Q: An arginine on a strand of the target, an FMN-binding domain-containing protein from the FCB group, lies close to another arginine on a nanobody designed against it. How do mutations affect this pairing?

Target: MTLALAVLLLTAQNPAAPPAKLVASIARLFGPGTRVDTLRVDTASVLRVSRADSLLGFAAVGNVLGKDQPITFLVAIDPADRLKDVDILVYREPYGGEVAYEPWRRQFRGKSAGDSLRVGKEIRSISGATISVHAVTRGVRRMLSDLTAWHQSGAIR

Starting nanobody: EVQLVESGGGLVRAGGSLRLSCAASLRTSRDTRIMMGWFRQDPGKEREFVAAISLSSGKTSYPDSVKGRFTISKDNARNAVYLQMNNLKPEDTAVYYCAVVLADLSKQRFYFYWGQGTQVTVSS

Predicted starting complex, target first:
Amino acid sequence: MTLALAVLLLTAQNPAAPPAKLVASIARLFGPGTRVDTLRVDTASVLRVSRADSLLGFAAVGNVLGKDQPITFLVAIDPADRLKDVDILVYREPYGGEVAYEPWRRQFRGKSAGDSLRVGKEIRSISGATISVHAVTRGVRRMLSDLTAWHQSGAIR
Amino acid sequence: EVQLVESGGGLVRAGGSLRLSCAASLRTSRDTRIMMGWFRQDPGKEREFVAAISLSSGKTSYPDSVKGRFTISKDNARNAVYLQMNNLKPEDTAVYYCAVVLADLSKQRFYFYWGQGTQVTVSS
Repeated sequence: MTLALAVLLLTAQNPAAPPAKLVASIARLFGPGTRVDTLRVDTASVLRVSRADSLLGFAAVGNVLGKDQPITFLVAIDPADRLKDVDILVYREPYGGEVAYEPWRRQFRGKSAGDSLRVGKEIRSISGATISVHAVTRGVRRMLSDLTAWHQSGAIR
Repeated sequence: EVQLVESGGGLVRAGGSLRLSCAASLRTSRDTRIMMGWFRQDPGKEREFVAAISLSSGKTSYPDSVKGRFTISKDNARNAVYLQMNNLKPEDTAVYYCAVVLADLSKQRFYFYWGQGTQVTVSS
């Protein structure tokens, strides 16, 4: 069994992120020397990231519908339930891919479930990418809320 | 314990070639799957995925920015991977990090490590 297939089985995503992109995203966000454990909550998979038995945070992969195709993205939070980053793992349309650019994504860093996370308030839109901007922002908001609630209730820890 | 040793970086003119090497000191079980690869980073920018290869299957992965120009290969006997970089451009200038991912399916867990990096500089 290849590492690619192993990562896919551990994350249980639909549509699945390419394993190399998922691993690259986790590595970029949390750094080296980390352990990643896969947790199951209801039908979702949550990645618990730690180093030397110290929690670094959690990450999860989600999908939202853009114009016509799913956008596959990752949300990562720190132990205090603040967004570390958002990453676009797969973008499947000819337009709107600017949501993957770091200057737009950095607007999410440090936000928590208590923030509005709305386009036109905390999150600026991108000309020519409005549908994707709204879709990703909505998806990030939902996933941040879920991760926060799971962490605070002890369903993940 | 995982030790990664990179080599082969240096200064090269645009259009030129370099070959990076990485040897890994690994102790793993038969239930552990191994992927090795390369990332790169400019100061002040995000670390970028460059290439990966599964040591068991030989399957490779590349982003569009390097497809057709970079080739990753492996030597399982030495737990080593190589990155052949052709037609280098100034935007390929970065520190290149060897990386390894160990997946333990029995524990639903994986580990990620990378080395200290090797500088590649492409002059125009």

A: Every structure and binding change here is computed, not measured in a lab. Each step mutates the baseline, the best binder so far. Numbering runs sequentially along each chain, not by an antibody scheme.

Q: In which direction does glutamate in place of Gln108, in CDR3, push binding?

A: Downward, by prediction. Glutamate keeps the backbone hydrogen bond with target Thr38 and adds a salt bridge to Arg40, while packing against target Leu10 passes to binder Phe110. These contacts don't explain the decline.

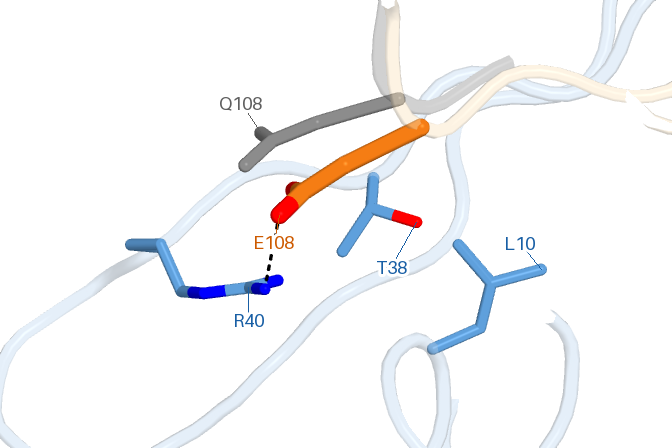
Glutamate (orange) in place of Gln108 (gray), with target Leu10, Thr38 and Arg40 (blue). Each close-up shows one of several predicted models, with close polar atoms joined by dashes; the text goes by what most predictions agree on, which may be fewer bonds.

Q: Would tyrosine in place of Ser56 in CDR2, with leucine in place of Phe112 in CDR3, bind less well?

A: No, predicted binding is similar, so the baseline stays. Position 56 makes no lasting contact either way. Leucine keeps the backbone bonds to target Gly33 and Thr34 and touches Ile26 as well as Ala27, apparently an adequate hydrophobic substitute.

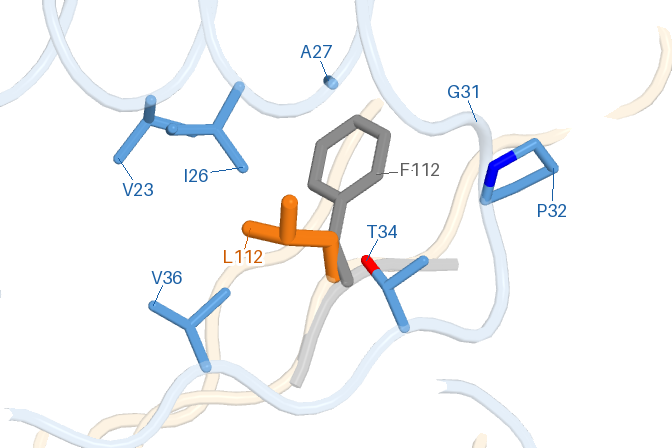
Leucine in place of Phe112, with target Ile26, Ala27 and Thr34.

Q: Rank phenylalanine in place of both Leu105 and Tyr113, in CDR3, against the baseline: which binds more strongly?

A: Neither; they look equivalent as modelled, and the baseline stands. Position 105 trades target Leu10 for Met1 while keeping Ala6, and position 113 still rests against target Gly33 without its hydroxyl.

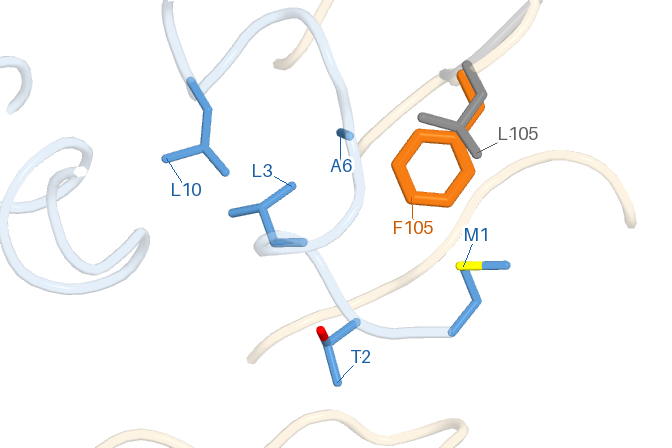
Phenylalanine in place of Leu105, with target Met1, Ala6 and Leu10.

Q: Would isoleucine in place of Met35, in CDR1, be a step backward?

A: No, the prediction is more like standing still, so methionine stays. Isoleucine leaves target Leu3 and only grazes Thr2. Binder Glu46 loses its salt bridge to target Arg109, and binder Val101 leaves target Val23, at no evident cost.

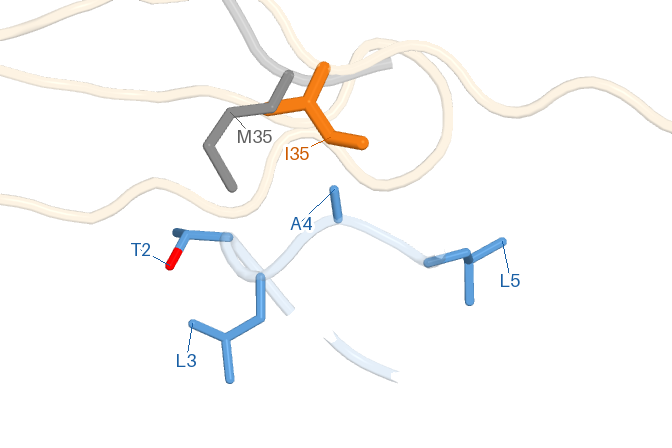
Isoleucine in place of Met35, with target Thr2 and Leu3.

Q: Which way do asparagine in place of Arg109 and methionine in place of Phe110, both in CDR3, push binding?

A: Sharply downward, by prediction. Binder Arg109 normally lies against target Arg35 and forms a salt bridge with Asp37, while binder Phe110 holds target Val36. The variant cannot be placed reliably, and this step doesn't separate the two mutations.

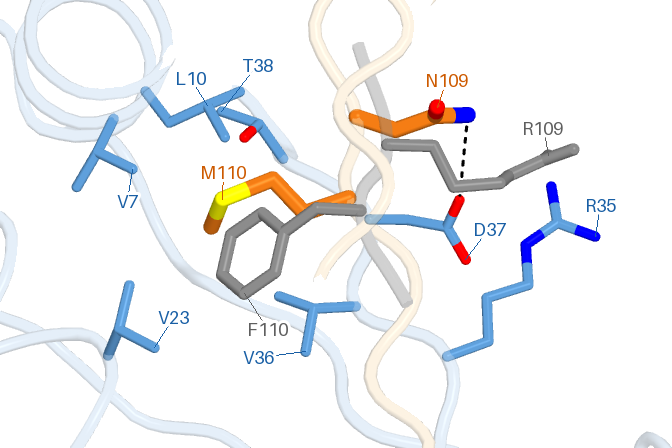
Asparagine and methionine in place of Arg109 and Phe110, with target Arg35, Val36 and Asp37.

Q: Would tyrosine in place of Arg109, alone, bind less well?

A: Yes, predicted binding is far weaker, with no trustworthy arrangement to inspect. Tyrosine cannot form the salt bridge to target Asp37, which probably outweighs any relief from repulsion by target Arg35.

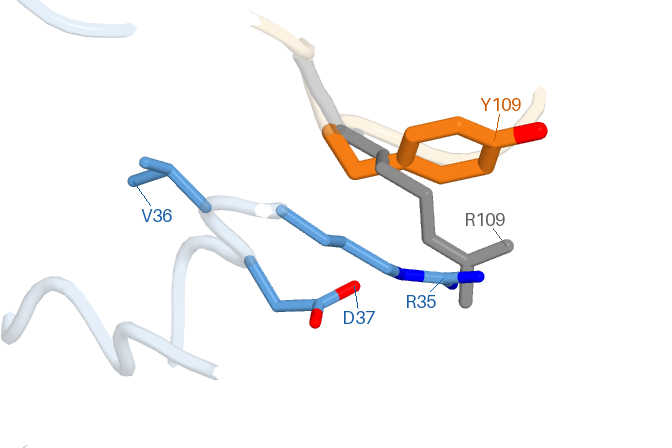
Tyrosine in place of Arg109, with target Arg35, Val36 and Asp37.

Q: Rank aspartate in place of Tyr111, in CDR3, against the baseline: which is stronger?

A: The variant is predicted to be stronger and becomes the baseline. Tyrosine simply leans on target Arg35; aspartate keeps that contact and adds a salt bridge. Matching the charge plausibly explains the gain, although binder Val101 loses touch with target Val23.

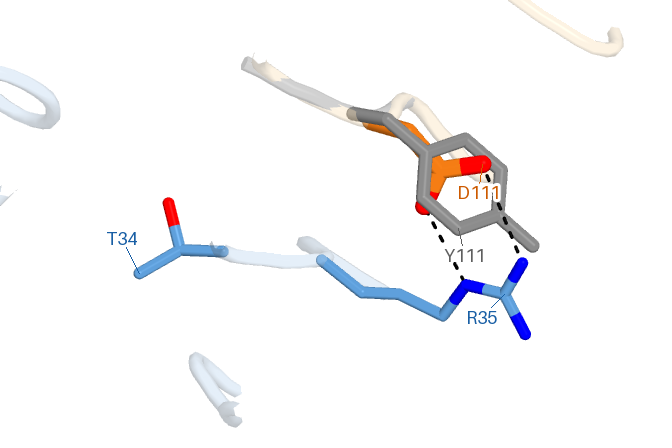
Aspartate in place of Tyr111, with target Thr34 and Arg35.

Q: Would methionine in place of Phe110, by itself, be a step backward?

A: No, a predicted step forward, and it joins the baseline. Both residues pack against target Val36 and bond to its backbone, so the flexible methionine may help by letting the interface resettle. Binder Met35 and Val101 gain packing on target Ala20 and Val23, and binder Arg47 bonds to target Arg28's backbone. Meanwhile, binder Glu46 and Phe49 stop packing on target Arg28 and Ala20.

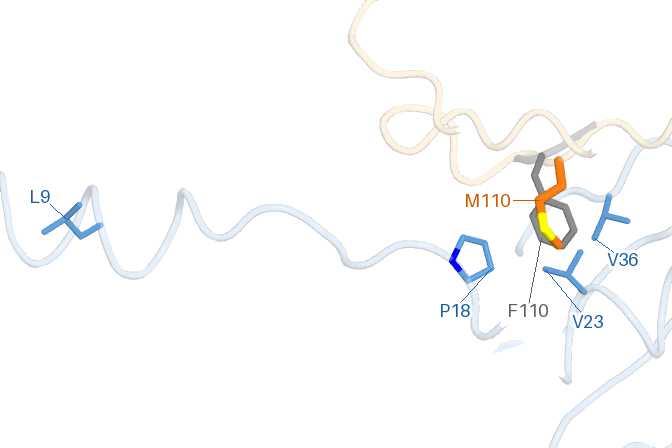
Methionine in place of Phe110, with target Pro18, Val23 and Val36.

Q: In which direction does valine in place of Leu105 push binding?

A: Nowhere; predicted binding stays put, as does the baseline. Leucine by now has no persistent partner, and valine only brushes target Pro15 and Ala16, so little seems at stake.

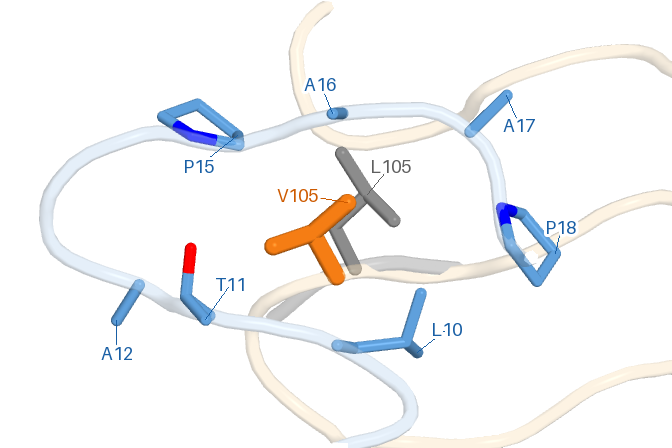
Valine in place of Leu105, with target Pro15 and Ala16.

Q: Would isoleucine in place of Leu105, with lysine in place of Arg109, bind less well?

A: Yes, far less well by prediction, and the complex becomes uncertain. Position 105 has been tolerant, so lysine is the likelier cause, though it isn't isolated. It keeps the charge but may lack the reach and flat tip needed to engage both target Asp37 and Arg35.

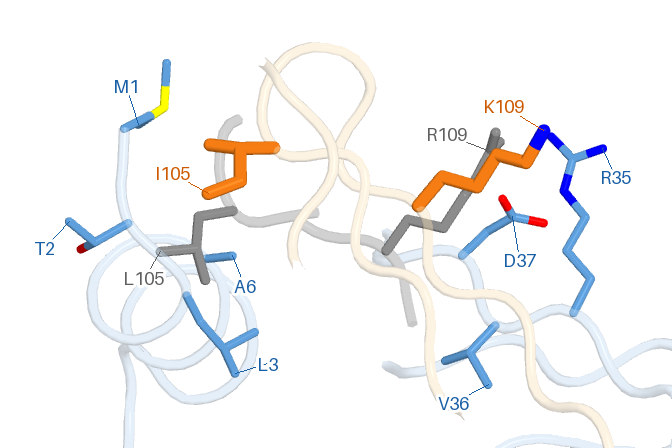
Isoleucine and lysine in place of Leu105 and Arg109, with target Ala6, Arg35 and Asp37.

Q: Rank tryptophan in place of Arg109, plus glutamine in place of Phe112, against the baseline.

A: The baseline is predicted to bind far more strongly. The mutations remove both the salt bridge to target Asp37 and the ring nestled among target Val23, Ile26, Ala27 and Val36. Either loss could matter, and the new contacts are too uncertain to read.

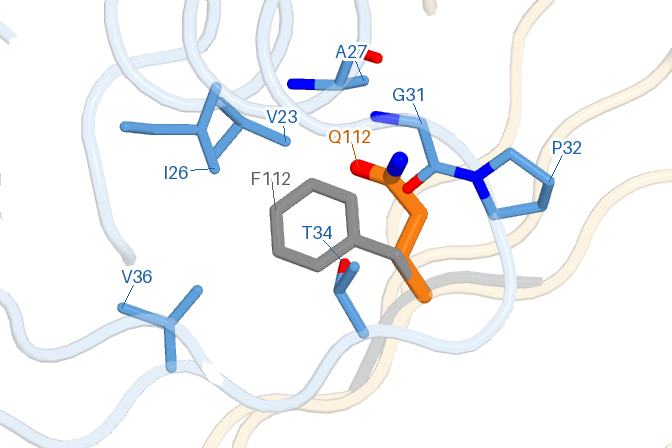
Glutamine in place of Phe112, overlaid on the baseline's pose, with target Val23, Ile26, Ala27 and Val36.

Q: Would tryptophan in place of Phe112 be a step backward?

A: Yes, computed binding worsens greatly, and no dependable placement emerges. The hydrophobic patch that accepts phenylalanine, and earlier leucine, may have no room for the larger double ring.

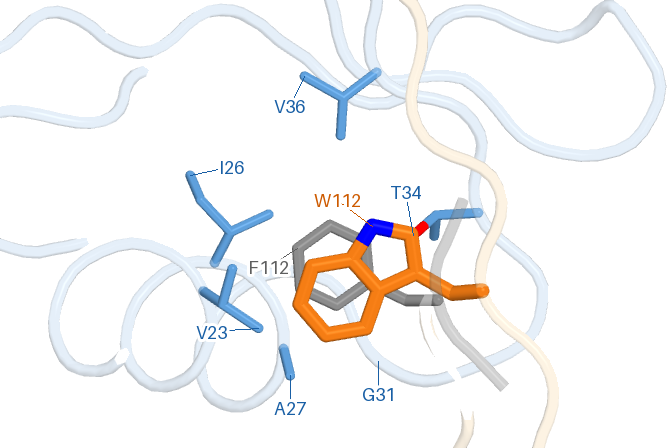
Tryptophan in place of Phe112, with target Val23, Ile26, Ala27 and Val36.

Q: Which way do arginine in place of Ser61, in CDR2, and methionine in place of Phe112 push binding?

A: Downward, as modelled. Serine skims target Ala20, whereas arginine meets Leu3. Methionine keeps the backbone bonds but packs only against target Ile26. The binder shifts, gaining contact with target Leu5 but losing its bond to Arg28's backbone. Poorer filling of the patch may contribute, but either mutation could be responsible.

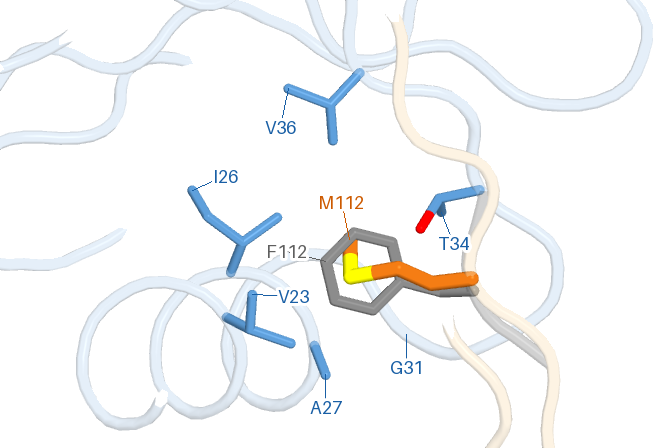
Methionine in place of Phe112, with target Val23, Ile26, Ala27 and Val36.

Q: Would glycine in place of Asp111 bind less well?

A: Yes, it is expected to bind far less well, with no credible bound structure. Glycine forfeits the salt bridge to target Arg35 without offering tyrosine's packing, and its flexibility may loosen the stretch that pairs with the target's strand.

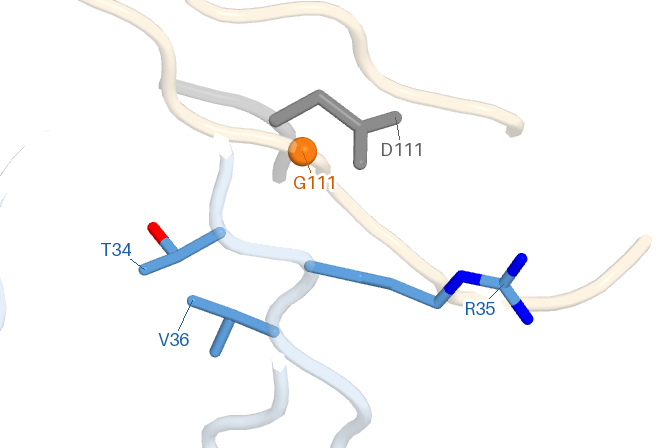
Glycine in place of Asp111, with target Thr34, Arg35 and Val36.

Q: Rank methionine in place of Ala103, in CDR3, plus glutamate in place of Gln108 against the baseline.

A: The variant appears stronger in the prediction, and both mutations are kept. Alanine has no regular contact, while methionine reaches target Ala17 and Pro18. Glutamate retains the bonds to target Thr38, bridges to Arg40, and packs against Ala4 and Leu5 while hydrogen-bonding to their backbone. Neither earns sole credit: glutamate alone is unfavorable in the starting design, but its surroundings now differ.

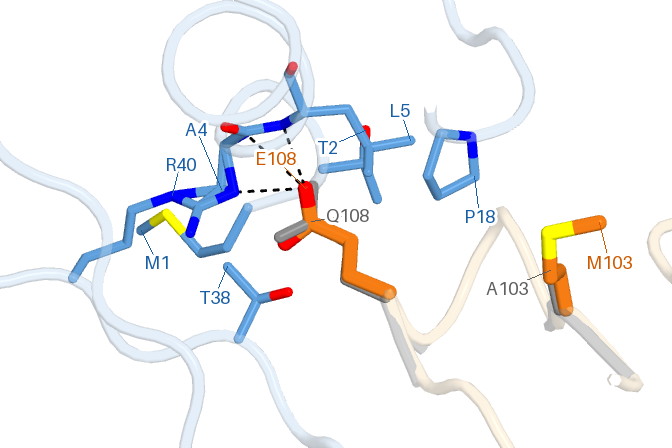
Methionine and glutamate in place of Ala103 and Gln108, with target Ala4, Leu5, Pro18, Thr38 and Arg40.

Q: Would asparagine in place of Phe112 be a step backward?

A: Yes, predicted binding worsens. Asparagine hydrogen-bonds to target Thr34 but gives up the hydrophobic packing and the bond to Gly33. The binder shifts, and its framework Phe39 leaves target Ala27 and Arg28. Polar bonds seem a poor exchange for covering this patch.

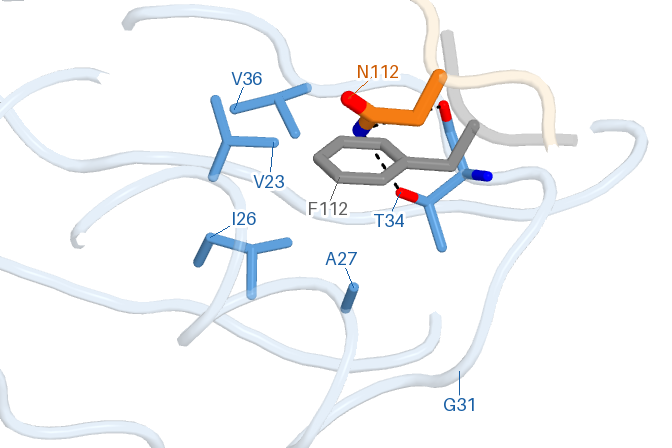
Asparagine in place of Phe112, with target Ile26, Ala27 and Thr34.

Q: In which direction do leucine in place of Arg33, in CDR1, and tryptophan in place of Phe112 push binding?

A: Steeply downward, by prediction. Binder Arg33 touches target Ala17 in the baseline, but the variant's contacts cannot be assigned. Tryptophan alone already causes a large drop, so leucine's effect is unknown.

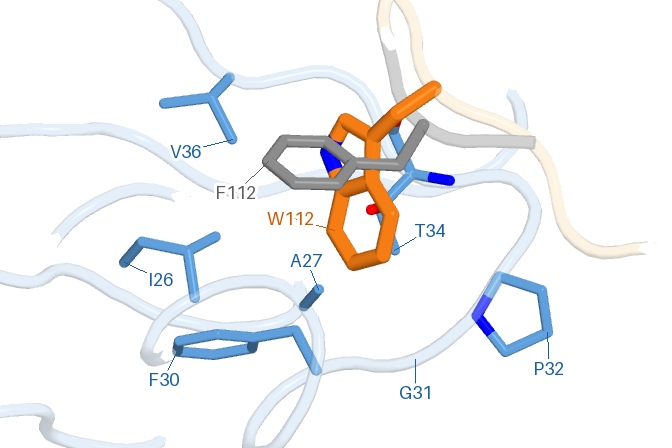
Tryptophan in place of Phe112, overlaid on the baseline's pose, with target Ile26, Ala27 and Val36.

Q: Which design comes out best overall?

A: The one carrying Met103, Glu108, Met110 and Asp111, predicted to bind far better than the start: EVQLVESGGGLVRAGGSLRLSCAASLRTSRDTRIMMGWFRQDPGKEREFVAAISLSSGKTSYPDSVKGRFTISKDNARNAVYLQMNNLKPEDTAVYYCAVVLMDLSKERMDFYWGQGTQVTVSS

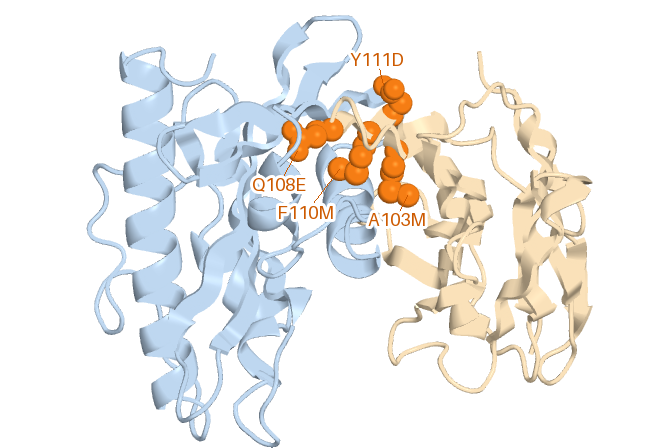
The final complex, with the target pale blue, the binder pale orange and the mutated side chains as orange spheres.

Q: What does this target want from a binder?

A: The predictions favor a CDR3 whose backbone pairs with the target's strand from Gly33 to Thr38, with charged and hydrophobic side chains alternating. Binder Arg109 meets target Asp37, and binder Asp111 meets target Arg35. Binder Met110 covers target Pro18 and Val36, while binder Phe112 fills the patch between helix and strand, where leucine also seems tolerated.

Around that core, they favor binder Met103 and Glu108 together, the first against the target's Ala17 and Pro18, the second reaching its Arg40 and the backbone of Ala4 and Leu5. The framework's aromatic Phe39, Phe49 and Trp114 cover the helix around target Ala24 and Ala27, though no mutation tests them. Binder position 105 appears tolerant of different hydrophobic side chains.

The predictions argue against replacing binder Arg109, probably even with lysine, against glycine at 111, and against anything polar or as bulky as tryptophan at 112.